The target was small ribosomal subunit protein uS7.

Target sequence: MEVEDKMVGKFINQVMERGKKTVARKIVYGAFKLVKTESKKDPVEVFRKAIENSAPLLQVRSRRVGGATYQVPMEVKPEKATSLAMKWILAAARAKKGKSMMVKLAEELLAAYKNEGAAVRKKEDTHRMAEANRAFAHFAW

Starting binder sequence: SKELIRMLRKNIRMNQRELRKKIRLLKRVEGKDEEKAEEARGWIRYFRIQIRINKKMLREEIRKQ

Computed backbone of the complex, before any changes:
Amino acid sequence: MEVEDKMVGKFINQVMERGKKTVARKIVYGAFKLVKTESKKDPVEVFRKAIENSAPLLQVRSRRVGGATYQVPMEVKPEKATSLAMKWILAAARAKKGKSMMVKLAEELLAAYKNEGAAVRKKEDTHRMAEANRAFAHFAW
Amino acid sequence: SKELIRMLRKNIRMNQRELRKKIRLLKRVEGKDEEKAEEARGWIRYFRIQIRINKKMLREEIRKQ
Repeated sequence: MEVEDKMVGKFINQVMERGKKTVARKIVYGAFKLVKTESKKDPVEVFRKAIENSAPLLQVRSRRVGGATYQVPMEVKPEKATSLAMKWILAAARAKKGKSMMVKLAEELLAAYKNEGAAVRKKEDTHRMAEANRAFAHFAW
Repeated sequence: SKELIRMLRKNIRMNQRELRKKIRLLKRVEGKDEEKAEEARGWIRYFRIQIRINKKMLREEIRKQ
């Protein structure tokens, strides 16, 4: 088995459908080839930056205390944040229309690299919801 | 974004429901169990603040369209 970047390997597993890892690899590395052609940058570095730009630091979680239910902003652990970023990049790519998956994914990776695109918007919205629920419970009591 | 607007609206409704619960609790315990009454007043203040914040953010997001 050839050694590949660990983060790329995790992403390939998320892209994979019905256990067809070879197809998932072709999609991911095909997208990387397009990224290199379009940006003239190392596709792995573009991918890592895209992940970084799409990874949330905070998200809201429901919590129940003394019969009250409210939304609490909580820190996202690094491993979960990476997983969410990959999920959002993939979902954003899949939502695009009229192109091969390679092209869709390359477009989303390049957008996220520039801190743009649907995956980054999802991260920003997640942070905005955390801000909307920032606790004043101590202050209000 | 449309998603953020949807999430803010849902959050406002949830906070409004919780606020109503605490207002009803306060009416039951006020003058009888003052410790519980004070706790309910704290929650009422909290949920009112949260609703105000979320409504402000919702208006700002709608304006952006």

All structures and binding outcomes below are predictions from modeled complexes of target and binder, not measurements.

## Step 1: K64V

The swap K64V, at the end of the binder's second helix, was predicted to be binding-neutral. K64 had placed its positive charge near the target's R128, whereas valine made no lasting contact. Removing the apparent repulsion mattered little, perhaps because a flexible lysine can turn toward solvent. The starting design remained the running best.

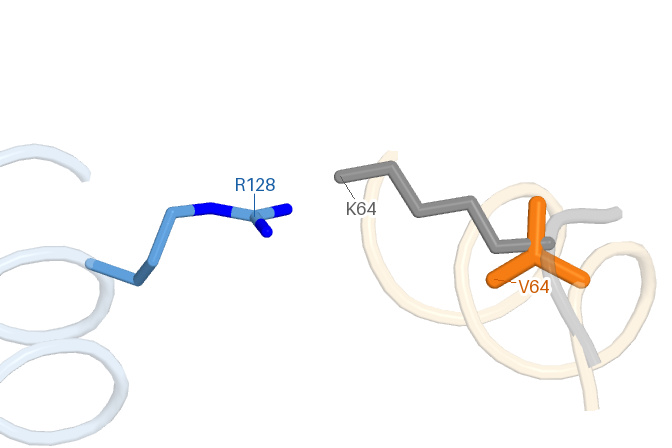
K64V beside target R128, with the old side chain in gray, the new one in orange and the target residue in blue. In every panel, a dashed line is a polar contact in that particular model; the discussion ignores those that don't recur across predictions.

## Step 2: E18L, G42S, Q50I

With E18L in helix 1 and G42S and Q50I in helix 2, the binder was expected to bind far less avidly. E18 and Q50 had hydrogen-bonded to the target backbone at T69 and A132, respectively, while G42 only grazed the target. Leucine and isoleucine side chains cannot form such bonds, but no reliable complex emerged to test that explanation. The swaps were discarded.

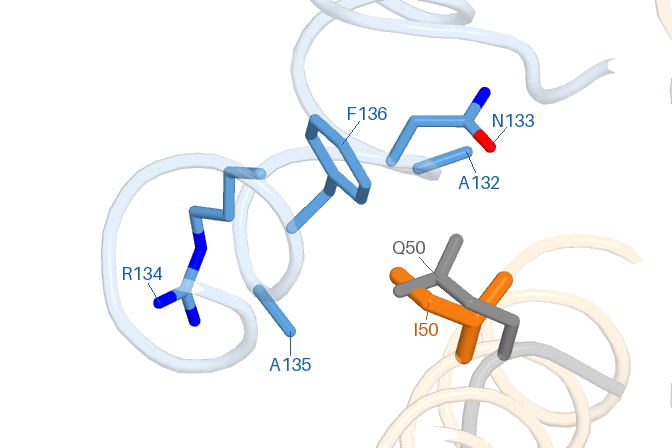
Q50I with the target stretch from A132 to F136.

## Step 3: Y46F

Computationally, the binder carrying Y46F in helix 2 bound more favorably than the running best. Tyrosine had rested against target Y70, F136, A137 and A140; phenylalanine lay against F136 and F139. Binder W43 also reached both target phenylalanines, and binder F47 reached F136, although some contacts lapsed, including the salt bridge from binder E3 to target K122. Removing the hydroxyl probably let these aromatic rings gather into a better nonpolar cluster. Y46F was carried forward.

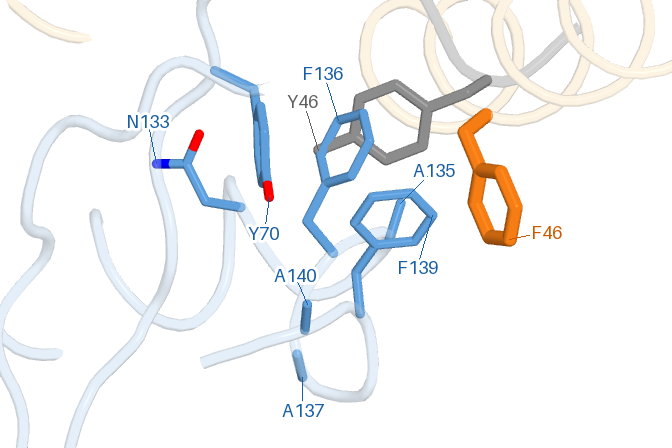
Y46F among target residues including Y70, F136, F139 and A140.

## Step 4: N15D, E18M

In the helix 1 mutant with N15D and E18M, predicted binding was greatly diminished. N15 had sat at the edge of target F136, an unpromising neighbor for a new negative charge, and methionine could not replace the hydrogen bond from E18 to the backbone of target T69. The binder could not be placed with confidence, so either swap may have been responsible. Neither was kept.

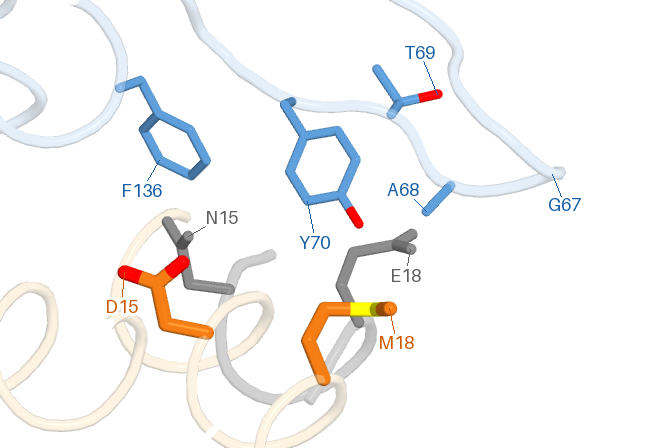
N15D and E18M near target G67 through Y70 and F136.

## Step 5: L4R

L4R, near the start of helix 1, was a large predicted loss for binding. Leucine had nestled against target R128 and M129. Arginine instead brought a positive charge close to R128, and the binder adopted a different pose. Trading nonpolar contact for repulsion was the likely cause, and the running best retained L4.

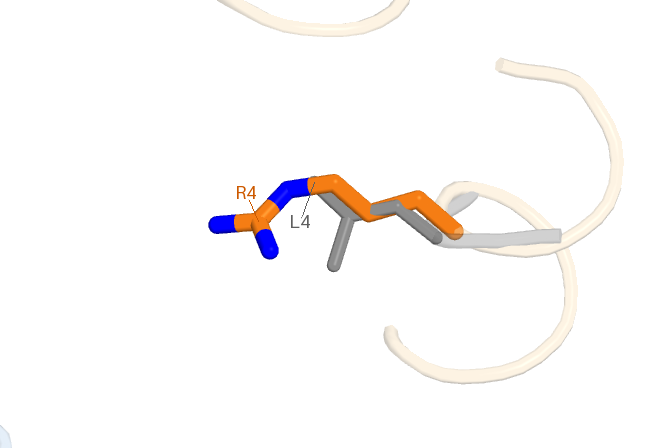
L4R, with the old binder superimposed on the new pose.

## Step 6: F47D, E60Q

With F47D and E60Q in helix 2, the binder was predicted to hold the target much less avidly. F47 had joined target A68, Y70 and F136, whereas E60 merely brushed target R128. The variant gave no dependable bound structure and was dropped. Putting a carboxylate into an aromatic cluster was the more plausible cause, though the swaps were not separated.

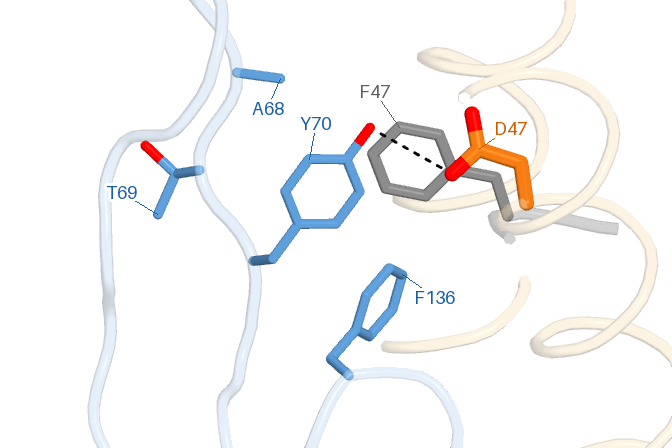
F47D with target A68, T69, Y70 and F136.

## Step 7: I49F

In the computation, the binder carrying I49F in helix 2 compared very unfavorably with the running best. Isoleucine had leaned on target A135, but phenylalanine found no steady partner. On the other helix, binder E18 lost its hold on target T69, and polar contacts regained elsewhere did not compensate. The rigid ring may have fitted poorly and shifted the binder. I49 stayed.

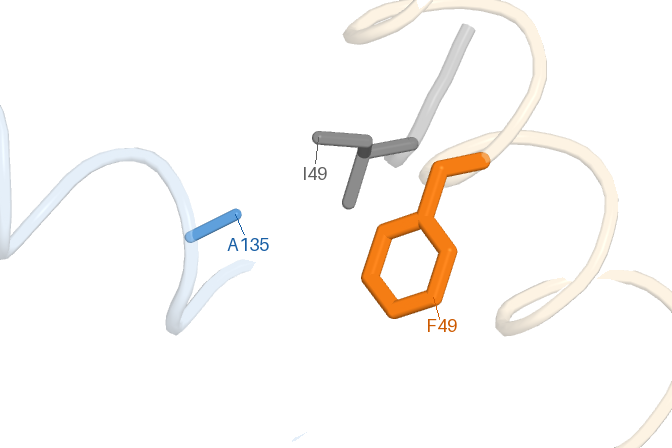
I49F beside target A135.

## Step 8: E18Q, F46Y, F47Y

For the mutant combining E18Q, F46Y and F47Y, modeled binding was sharply diminished. Q18 lost the hydrogen bond to the backbone of target T69, which bonded to binder Y47 instead. Position 47 gave up its nonpolar contacts with target A68, Y70 and F136, and position 46 left target F139. As step 3 suggested, hydroxyls may unsettle this cluster, although E18Q could also have contributed. All three were discarded.

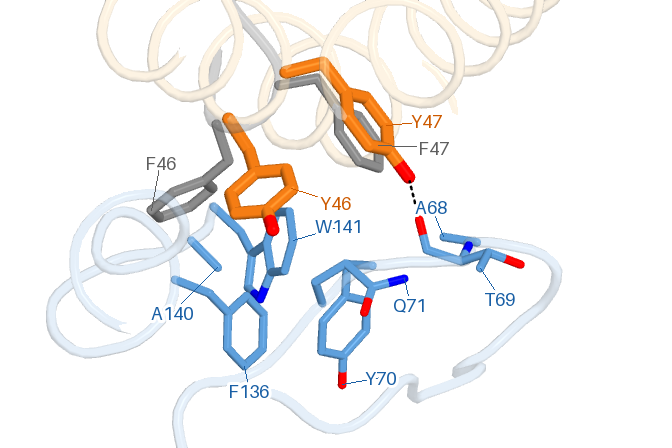
F46Y and F47Y with target residues including T69, Y70 and F136.

## Step 9: S1Q, E18Q, M57E

Together, S1Q, E18Q and M57E were a heavy loss for predicted binding. The N-terminal S1 had hydrogen-bonded to target D125, and E18 to target T69. In helix 2, M57 had spanned target R128, E131 and A132, where glutamate would offer less nonpolar surface and might repel E131. Without a credible model of the complex, the cause remained open. The running best was unchanged.

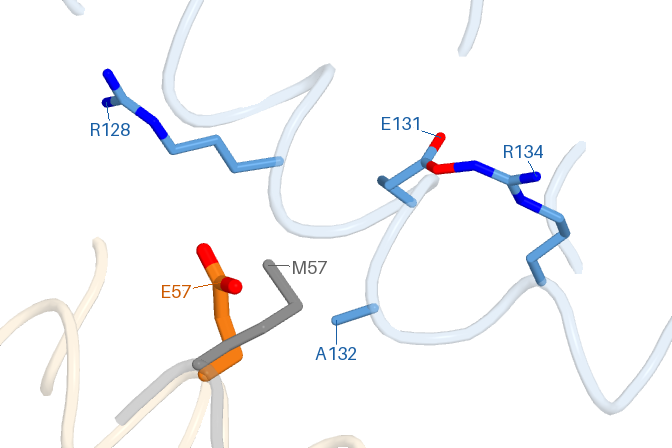
M57E with target R128, E131, A132 and R134.

## Step 10: W43F, F46L

With W43F and F46L, a turn apart on helix 2, the binder was expected to bind more avidly. F43 kept the tryptophan's contacts with target Y70, F136 and F139 but not V65 or A68. L46 retained target F136 and F139 and added H138, while binder K22 slipped away from target G66 and A68. Smaller nonpolar side chains may have nested more easily among the target's rings. This pair entered the running best.

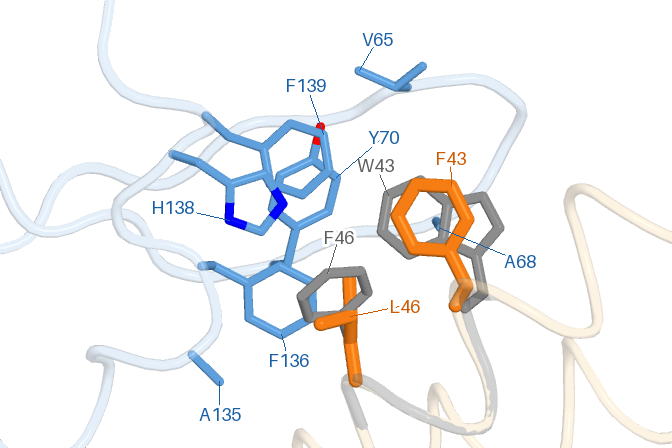
W43F and F46L among target residues including Y70, F136, H138 and F139.

## Step 11: M14F, K22Q, Q50S

Computationally, the binder carrying M14F, K22Q and Q50S compared favorably with the running best. In helix 1, M14 had met only target Q71, whereas F14 covered T69, Y70 and Q71; position 22 remained peripheral. In helix 2, S50 kept contact with target F136 but surrendered the glutamine's hydrogen bonds to N133 and the A135 backbone. A broader ring at 14 or less crowding at 50 could explain the gain, but neither was tested alone. All three swaps were carried forward.

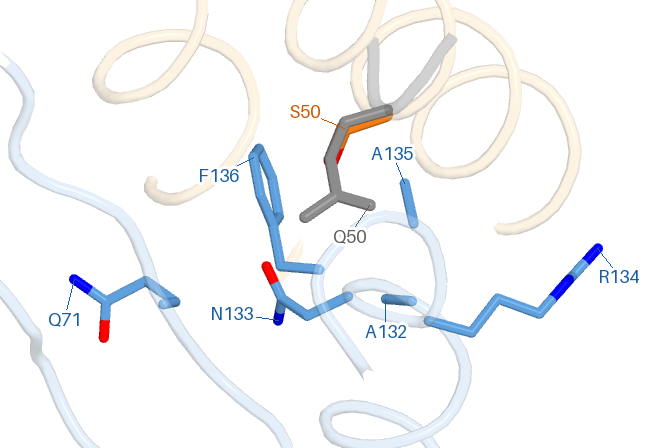
Q50S with target Q71 and A132 through F136.

## Step 12: L4Y, M7F, F47M

In the mutant with L4Y, M7F and F47M, predicted binding fell steeply. Y4 kept the leucine's partners, target R128 and M129, while F7 kept M129 but lost D125. Binder L8 and N11 no longer lay against M129, and both M47 and binder F14 parted from target Y70. The new rings may have propped helix 1 away from the target while methionine thinned the aromatic cluster. None was retained.

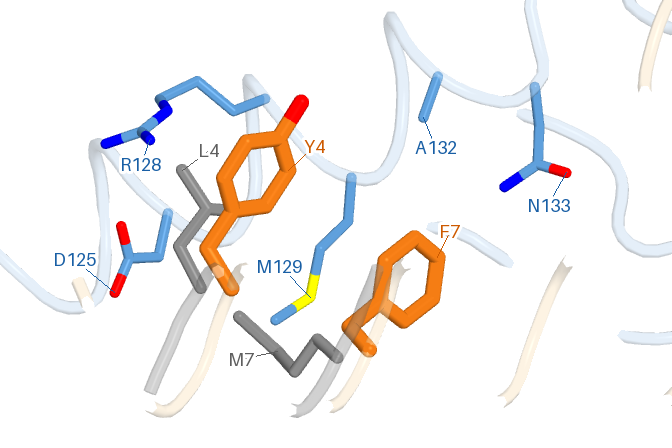
L4Y and M7F near target residues including D125, R128 and M129.

## Step 13: F43W

F43W, restoring the original helix 2 residue, was computed to be binding-neutral. Like phenylalanine, tryptophan contacted target A68 and Y70, and it also reached F136 without evident benefit. Either ring therefore seemed adequate. This hinted that F46L had mattered more in step 10, although the surrounding sequence had since changed. The running best kept F43.

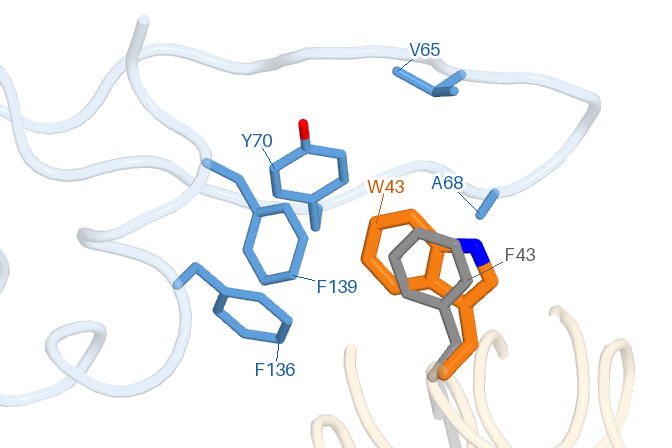
F43W with target V65, A68, Y70, F136 and F139.

## Step 14: L4H, S50Y, I53A

With L4H, S50Y and I53A, the binder was predicted to bind far less avidly. L4 had contacted target R128 and M129; on helix 2, S50 had adjoined target F136, and I53 had covered target A132 and R134. Histidine added polarity, tyrosine added bulk and alanine removed nonpolar surface. Any of these might have hurt, and no trustworthy pose was available to distinguish them. The variant was set aside.

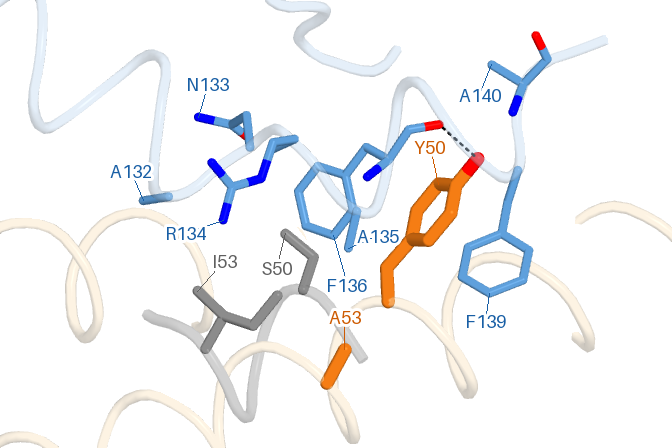
S50Y and I53A near target residues including A132, R134 and F136.

## Step 15: E3D, L8R, I49K

By computation, the binder carrying E3D, L8R and I49K bound much less favorably than the running best. E3 had scarcely reached target D125, but L8 in helix 1 had met target M129, and I49 in helix 2 had met target A135. Burying charges against these nonpolar residues would probably be costly, though the variant's placement was too uncertain to show this. The swaps were dropped.

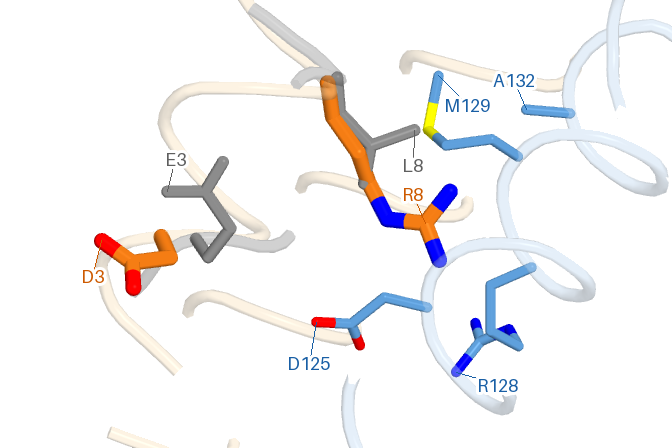
E3D and L8R, overlaid on the earlier design's pose, with target D125, R128, M129 and A132.

## Step 16: N11S, N15Y, N54F

For the mutant with N11S, N15Y and N54F, computed binding was greatly diminished. In helix 1, Y15 reached well beyond the asparagine, contacting target Y70 and F136 and hydrogen-bonding to N133 and the Q71 backbone. However, S11 lost the bond to target N133, F54 in helix 2 lost the bond to the backbone of target A132, and binder E18 lost its bond to target T69. The new contacts apparently could not repay those displaced, and the asparagines stayed.

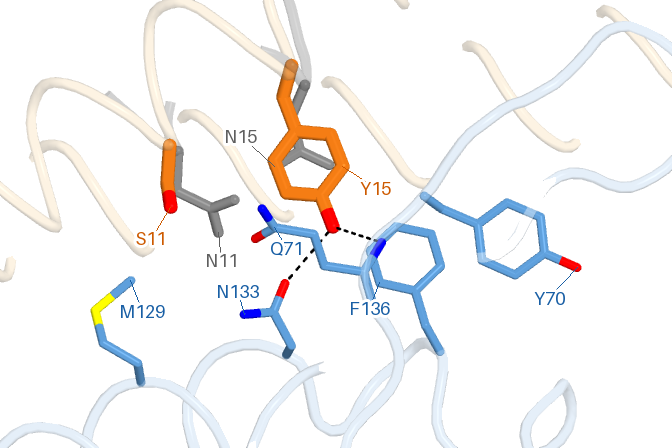
N11S and N15Y with target Y70, Q71, M129, N133 and F136.

## Step 17: M7V, L46W

M7V with L46W was a large loss for modeled binding. In helix 1, the shorter V7 retained target M129 but no longer reached D125. In helix 2, W46 added target A135 and H138 to the leucine's partners, F136 and F139, yet binder F14 lost target Y70. The bulky indole may have displaced the binder, or valine may have left a gap. Neither swap was kept.

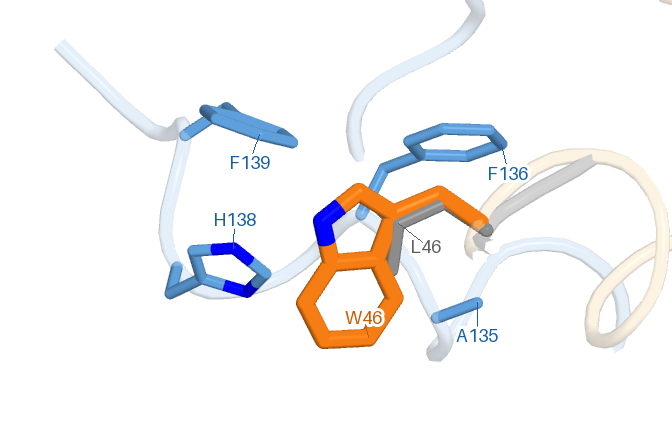
L46W with target A135, F136, H138 and F139.

## Step 18: F47S, I53T, N54M

With F47S, I53T and N54M, all in helix 2, the binder was expected to bind much less avidly. S47 lost target Y70 and only skimmed F136, T53 retained target A132 but not R134, and M54 lacked the hydrogen bond to the A132 backbone. Helix 1 also lost contacts through L4, N11 and F14. The combined changes probably loosened both helices' hold, and the variant was discarded.

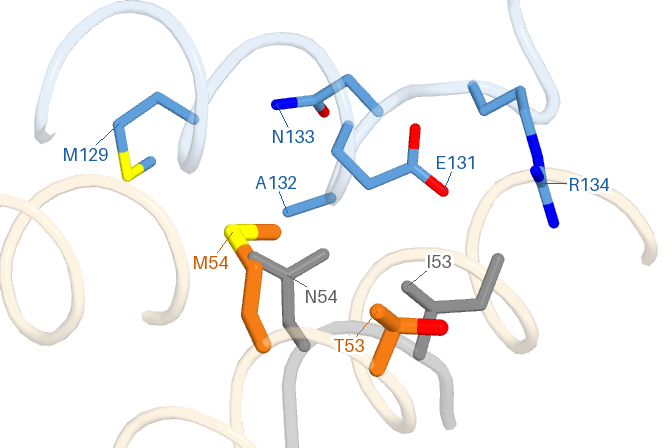
I53T and N54M with target M129 and E131 through R134.

## The resulting design

The best design overall came from step 11. It differed from the start by M14F, K22Q, W43F, Y46L and Q50S, and its predicted binding was far better.

Final binder sequence: SKELIRMLRKNIRFNQRELRKQIRLLKRVEGKDEEKAEEARGFIRLFRISIRINKKMLREEIRKQ

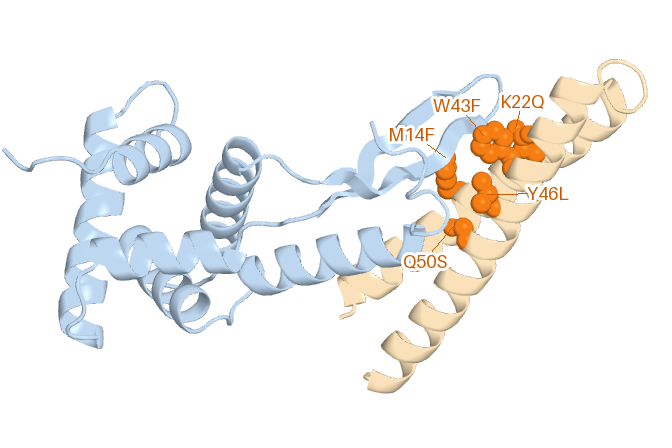
The final complex, with the target in pale blue, the binder in pale orange and side chains that differ from the start as orange spheres.

## What the target asked of a binder

The predictions favored nonpolar side chains around target Y70, F136 and F139. On the binder, this meant phenylalanine at 47, phenylalanine or tryptophan at 43, and leucine or phenylalanine rather than tyrosine at 46. F14 and S50 accompanied a further gain, though their separate worth was unresolved. Along the target stretch from D125 to A135, the preferred designs kept the nonaromatic, hydrophobic binder residues L4, M7, L8, I49, I53 and M57.

They also preserved hydrogen bonds from binder E18 and N54 to the target backbone at T69 and A132, and from binder S1 and N11 to target D125 and N133. Every variant that replaced one of these binder residues fared far worse, although each carried other swaps too.

The clearest changes to avoid were arginine at binder position 4, beside target R128, and phenylalanine at 49. The combined swaps also argued against charges at nonpolar contacts, rings at 4 and 7, and extra bulk at 46 and 50. Added contacts alone did not ensure better predicted binding, especially when established ones were lost in exchange.